# Mutating a nanobody against a Nudix hydrolase domain protein

The target was a Nudix hydrolase domain-containing protein from unclassified Candidatus Micrarchaeota, and the binder was a 118-residue nanobody.

Target sequence: MVEYPIPCVGALIERSDGRILLLKSRKWAGKYIIPGGHLEVGEQPEDAIRREVREETGLDVKVEGLLSLASTVPENYSRNEALLSIDFHCRGEGEVKAEDTGEFEDVKWVFPREALEMDVDVCSLRVIKKFIELKKKP

Starting binder: QVKLEESGGGLVQAGGSLRLSCAASGRTISSYEMGWFRQTPGKERELVAAISSSGSNTHYADSVKGRFTISRDNAKSTVYLQMNSLKPEDTAVYYCAAFYSYRGPEYWGPGTQVTVSS

Numbering is sequential along each chain, without an antibody scheme. The target site comprised a loop around Trp28, strand residues Cys8 and Gly36 to His38, the stretch from Thr72 to Leu83, and a patch around Asp119 and Asp121. None of these binders was made or assayed; all structures and outcomes were computed.

## Y102H + R103H

In CDR3, Tyr102 contacted target Ser25, Ile33, Glu103 and Asp121, while Arg103 lay against target Cys8, Gly36 and Gly37 and formed a salt bridge with Glu56. The Y102H + R103H mutant showed far poorer predicted binding than the starting design, which remained the baseline. It could not be placed reliably; the shorter histidines may have failed to reach those partners.

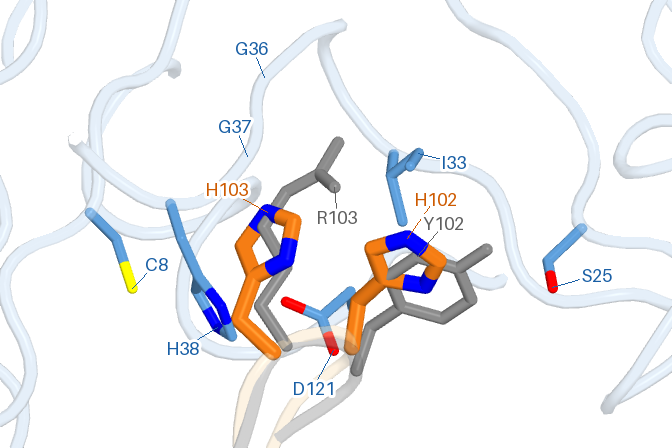
Y102H + R103H near target Ile33, His38 and Asp121, with old side chains gray, new ones orange and target residues blue. Dashes in these pictures mark polar contacts in a single prediction; the text goes by what most predictions agree on, which may be fewer bonds.

## E33K + Y107A

Binder Glu33 touched target Trp28 and paired with target Lys31, and binder Tyr107 hydrogen-bonded to target Glu81. With E33K + Y107A in place, predicted binding fell sharply. No dependable structure emerged, although repulsion between the new lysine and target Lys31 was a plausible contributor.

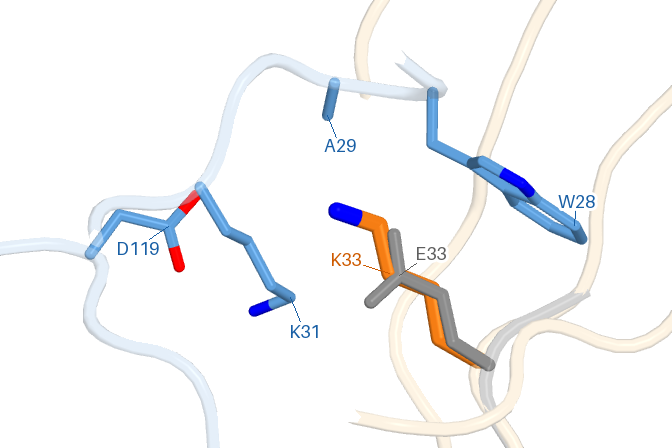
E33K overlaid on the baseline pose, beside target Trp28 and Lys31.

## S30N + F99M

Binder Ser30 only grazed target Glu75, whereas Phe99 in CDR3 rested on target Trp28. For this binder, S30N + F99M was predicted to hinder binding severely. The mutant's placement was uncertain, so contacts could not explain the loss.

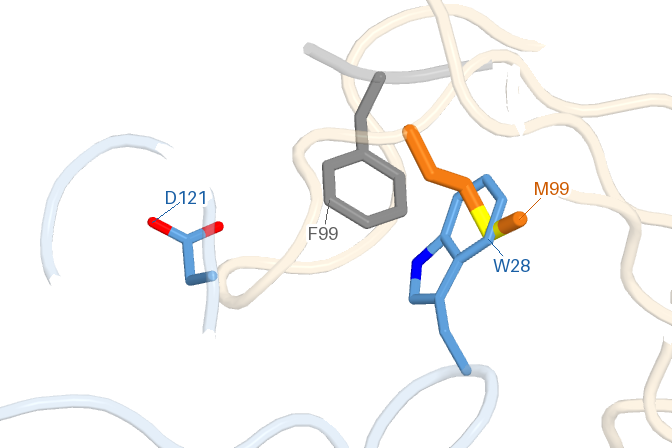
F99M overlaid on the baseline pose, with target Trp28 and Asp121.

## F99K + R103L

Binder Phe99 lay on target Trp28, and binder Arg103 bonded to target Glu56 and the backbone of Ile34 and Gly36. With F99K + R103L, the modelled interaction was reinforced, and this mutant became the baseline. Lys99 still met target Trp28, while Leu103 contacted target Cys8 and Gly37 and kept the backbone hydrogen bond to His38. The contacts did not readily explain the gain, since the Glu56 salt bridge disappeared, as did another between binder Glu106 and target Lys27.

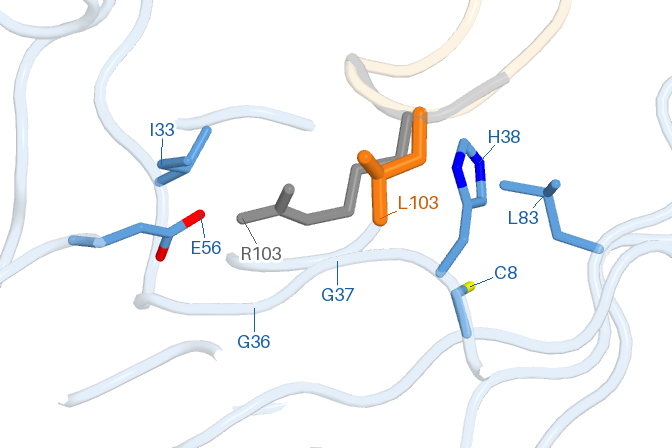
R103L among target Cys8, Gly37, His38 and Glu56.

## R27K + Y100W

In the new baseline, binder Arg27 brushed target Tyr77 and Ser78, and binder Tyr100 touched target Val122. The R27K + Y100W mutant roughly kept its predicted affinity and was not carried forward. Lys27 bonded to target Glu81 and the Asn76 backbone, and Trp100 spread across target Thr72 to Pro74, Leu83, Val122 and Cys123. The broader contact brought no evident benefit.

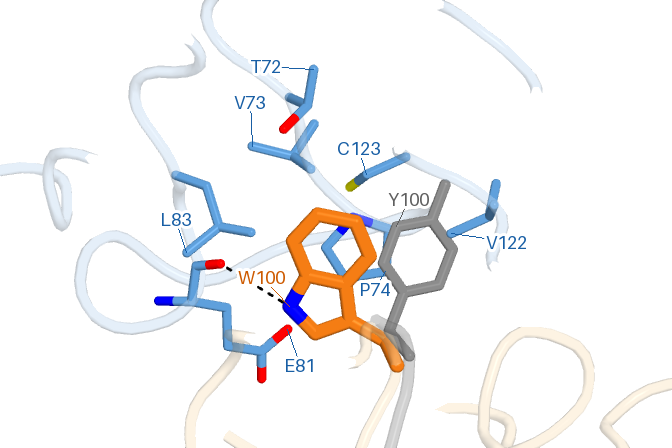
Y100W against target Val73, Pro74, Leu83 and Val122.

## K99F + G104S

Binder Lys99 rested on target Trp28, and binder Gly104 lightly touched target Leu83. The prediction was that K99F + G104S weakened binding greatly, and no reliable pose was found. Because the starting design had accommodated Phe99, CDR3 may have needed glycine's backbone freedom at 104, though the mutations were not separated.

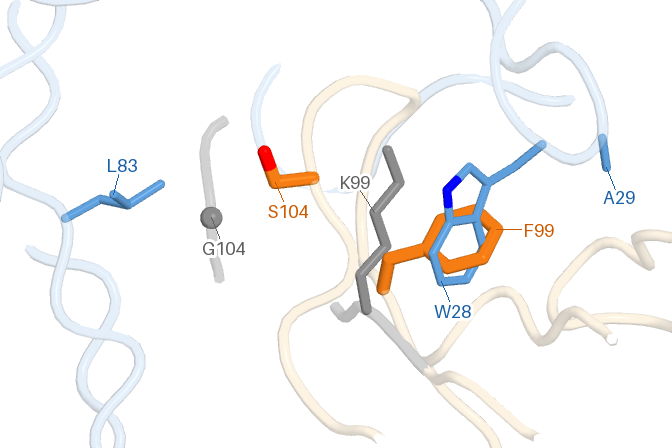
K99F + G104S overlaid on the baseline pose, near target Trp28 and Leu83.

## A50Y + L103S

Ala50 in CDR2 sat against target Trp28 and Ala29, and binder Leu103 against target Cys8 and Gly37. The A50Y + L103S mutant showed poorer computed binding. Tyr50 retained only Trp28, and Ser103 only the backbone bond to target His38. Binder Glu33 and Asn57 also lost hydrogen bonds to target Ala29 and Asp119, respectively. Serine probably underfilled its site, and tyrosine may have displaced its neighbours.

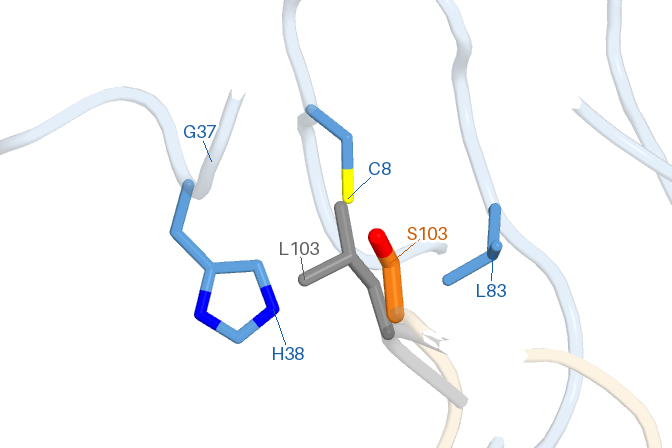
L103S beside target Cys8, Gly37 and His38.

## S101T + Y102S

Binder Ser101 skimmed target Leu83 and Asp121 to Cys123, while binder Tyr102 leaned on target Ser25, Ile33 and Asp121. With S101T + Y102S in place, predicted binding fell. Thr101 settled against Leu83 and Cys123, and Ser102 hydrogen-bonded to Asp121, but these contacts apparently did not replace the aromatic ring's packing.

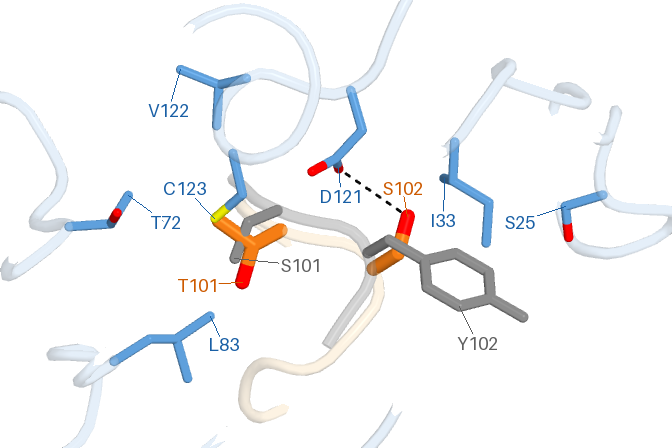
S101T + Y102S with target Ser25, Ile33, Leu83 and Asp121.

## S101Y + Y102H

Binder Ser101 made only marginal contact near target Leu83, and binder Tyr102 spanned target Ser25, Ile33 and Asp121. For this binder, S101Y + Y102H hindered modelled binding. Tyr101 engaged target Pro74, Leu83, Val122 and Cys123, but His102 no longer reached Ser25. Added bulk at 101 seemingly could not offset a smaller ring at 102.

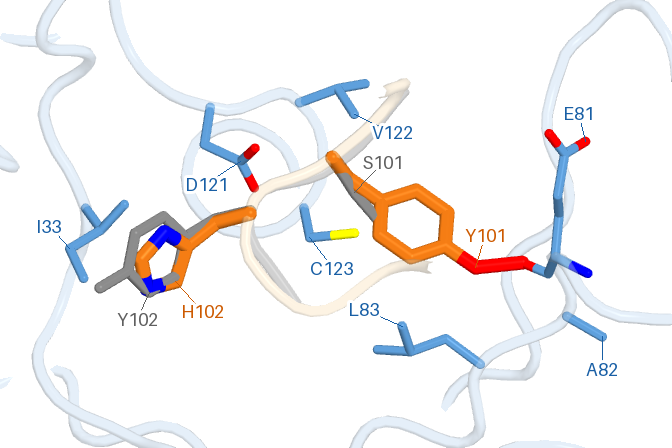
S101Y + Y102H with target Ile33, Leu83, Asp121 and Val122.

## R27K + Y107I

Arg27 in CDR1 made glancing contact with target Tyr77 and Ser78, and Tyr107 in CDR3 hydrogen-bonded to target Glu81. R27K + Y107I reinforced the predicted interaction, and both mutations entered the baseline. Lys27 touched target Asn76 and Tyr77, bonded to the Asn76 backbone and formed a salt bridge with Glu81, which Ile107 scarcely reached. The lysine's bonds may have helped, but R27K had given no net gain alongside Y100W, so the credit belonged to the pair.

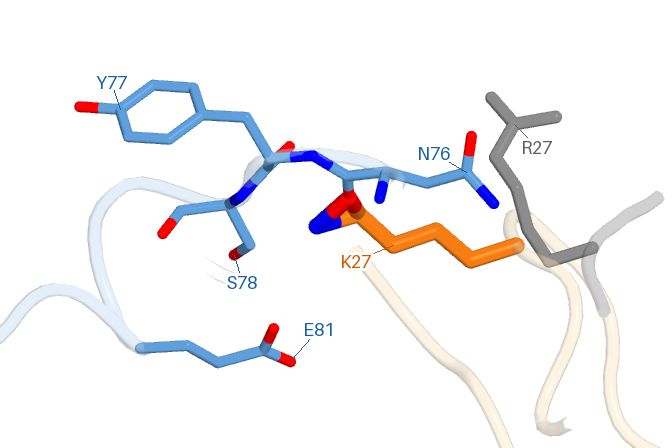
R27K near target Asn76, Tyr77 and Glu81.

## S52N + L103W

Ser52 in CDR2 lay at the fringe of target Ala29 and Asp119, and binder Leu103 contacted target Cys8 and Gly37. The S52N + L103W mutant gained predicted affinity and became the baseline. Asn52 hydrogen-bonded to Asp119, and Trp103 covered target Gly36, Gly37 and His38, preserving the backbone bond to His38. The amide's longer reach and the fit of a flat ring over glycines could both have contributed.

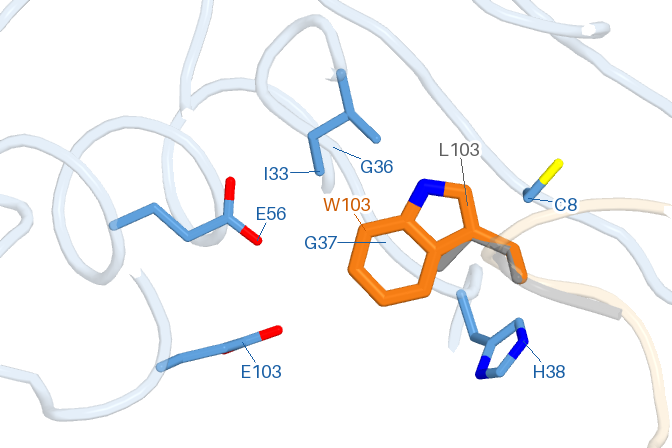
L103W beside target Gly36, Gly37 and His38.

## Y102F + P105I

Binder Tyr102 now hydrogen-bonded to target Ser25 and Glu103, and binder Pro105 nestled against target Ile6, Asn80 and Glu81. Y102F + P105I was expected to weaken binding. Phe102 kept its packing with target Ser25 and Ile33 but lacked the hydroxyl for those bonds, and Ile105 lost Ile6. Either loss could have accounted for the decline.

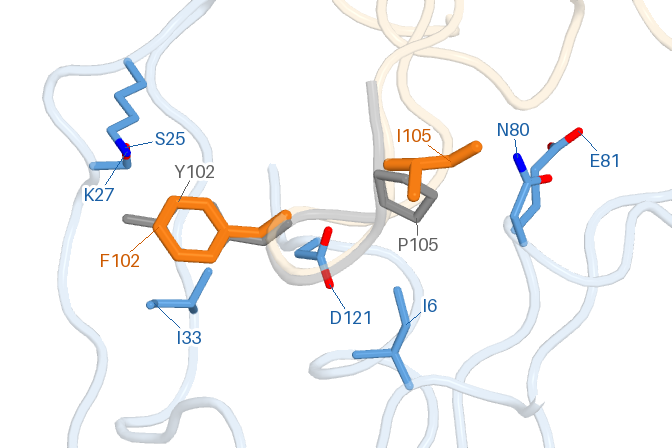
Y102F + P105I with target Ile6, Ser25, Ile33 and Asn80.

## E33Y + N52I

Binder Glu33 fitted against target Trp28, Ala29 and Lys31 and bonded to the Ala29 backbone, while binder Asn52 bonded to target Asp119. The E33Y + N52I mutant showed much poorer predicted binding. Tyr33 bonded to target Asp121 instead, Ile52 touched Ala29 and Lys31, and binder Ala97 lost contact with Trp28. The mutations probably disturbed the fit around the Trp28 loop.

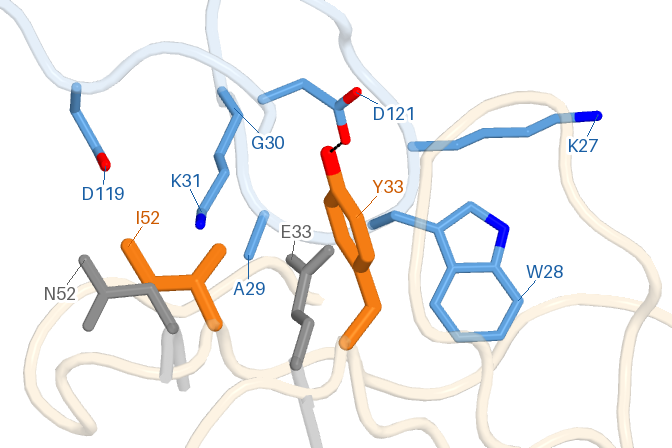
E33Y + N52I near target Trp28, Lys31, Asp119 and Asp121.

## Y32K + E33W

In CDR1, Tyr32 hydrogen-bonded to target Glu81, and Glu33 held the target's Trp28 loop. With Y32K + E33W in place, computed binding fell steeply. The complex could not be modelled with confidence, but tryptophan may have been too bulky at 33, and it removed a negative charge beside target Lys31.

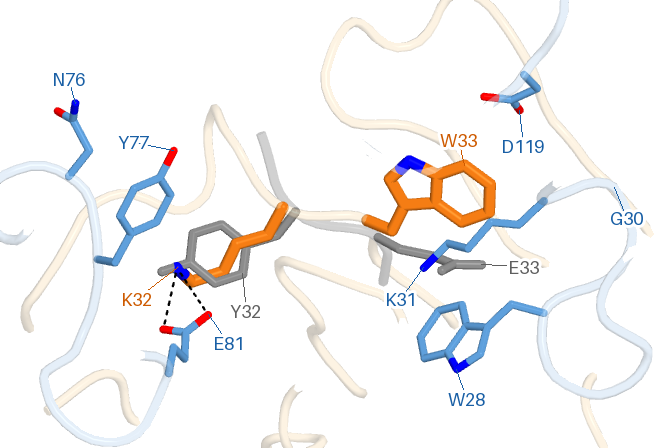
Y32K + E33W with target Trp28, Lys31 and Glu81.

## S31T + W103R

Binder Ser31 grazed target Glu75, and binder Trp103 covered target Gly36 to His38. For this binder, S31T + W103R was predicted to be roughly neutral, and the baseline was retained. Thr31 made no stable contact, while Arg103 regained target Cys8, the Gly36 backbone bond and the Glu56 salt bridge. Arginine and tryptophan appeared to be comparable ways of filling this site.

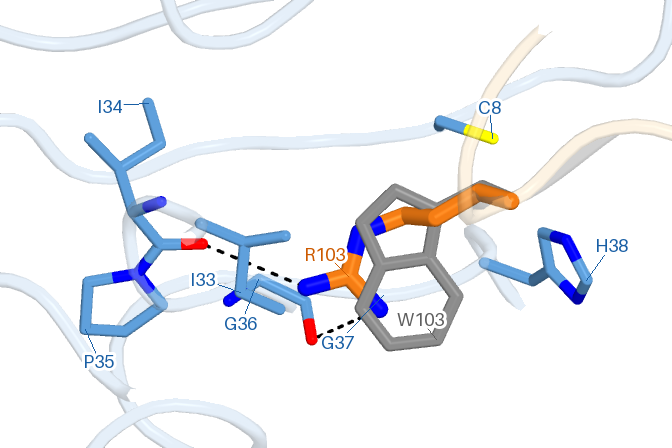
W103R among target Cys8, Gly36, Gly37 and His38.

## E33I + P105N

Binder Glu33 bonded to the backbone of target Ala29, and binder Pro105 contacted target Ile6, Asn80 and Glu81. Due to E33I + P105N, the modelled interaction was badly undermined. Ile33 still touched target Trp28 and Lys31 but lost Ala29, and Asn105 hardly reached the proline's partners. Binder Ala50 and Asn52 also lost packing, suggesting a wider loosening.

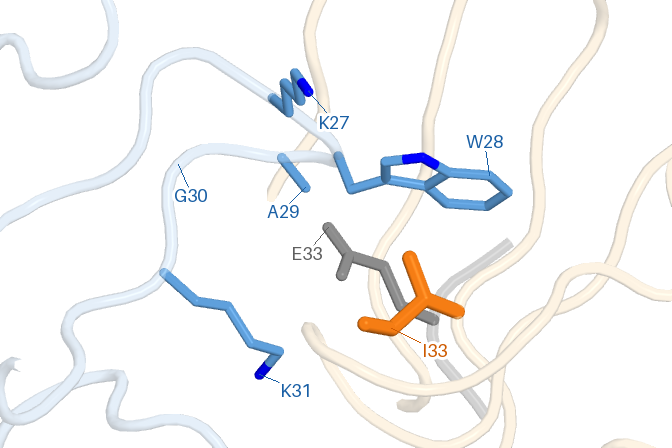
E33I beside target Trp28, Ala29 and Lys31.

## S31Y + Y102L

Binder Ser31 lightly touched target Glu75, and binder Tyr102 bonded to target Ser25 and Glu103. The S31Y + Y102L mutant suffered a large loss of predicted affinity. Tyr31 lay against Glu75, but Leu102 kept only target Ile33 and the backbone bond to Asp121. Removing both ring and hydroxyl at 102 was the likelier cause.

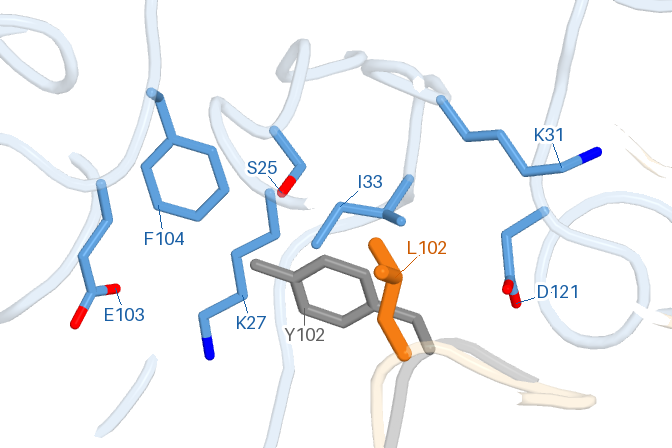
Y102L with target Ser25, Ile33, Glu103 and Asp121.

## R27K + S52N + F99K + R103W + Y107I

The best design was the baseline established by S52N + L103W. Its predicted binding was far better than that of the starting design, with moderate confidence in the modelled interface.

Final binder: QVKLEESGGGLVQAGGSLRLSCAASGKTISSYEMGWFRQTPGKERELVAAINSSGSNTHYADSVKGRFTISRDNAKSTVYLQMNSLKPEDTAVYYCAAKYSYWGPEIWGPGTQVTVSS

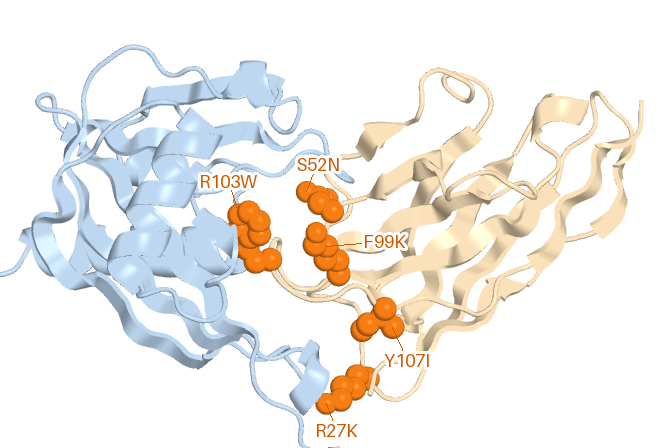
The final complex, with the target pale blue, the binder pale orange and side chains that differ from the start as orange spheres.

## What the predictions favored

The predictions favored tyrosine at binder position 102, with its ring on target Ile33 and hydrogen bonds to target Ser25 and Glu103, and glutamate at 33, beside target Ala29 and Lys31. Every mutant that replaced either fared worse, although each carried a second mutation. At 103, they favored a substantial side chain over the target's Gly36 to His38 strand, with tryptophan and arginine performing similarly and leucine also accommodated.

Around target Trp28, the favored arrangement combined binder Phe37, Leu47, Lys99 and Glu106 with small alanines at 50 and 97. Polar residues secured the surroundings: binder Lys27 at target Asn76 and Tyr77, binder Tyr32 at target Glu81, and binder Asn52 and Asn57 at target Asp119. The tyrosine hydrogen bond at binder 107 was dispensable.

The predictions argued against positive, aromatic or aliphatic replacements at 33, smaller residues at 102 and, more tentatively, serine at 103 or changes to binder Gly104 and Pro105. Mutants with larger rings at 31, 100 or 101 added contacts without improving predicted binding.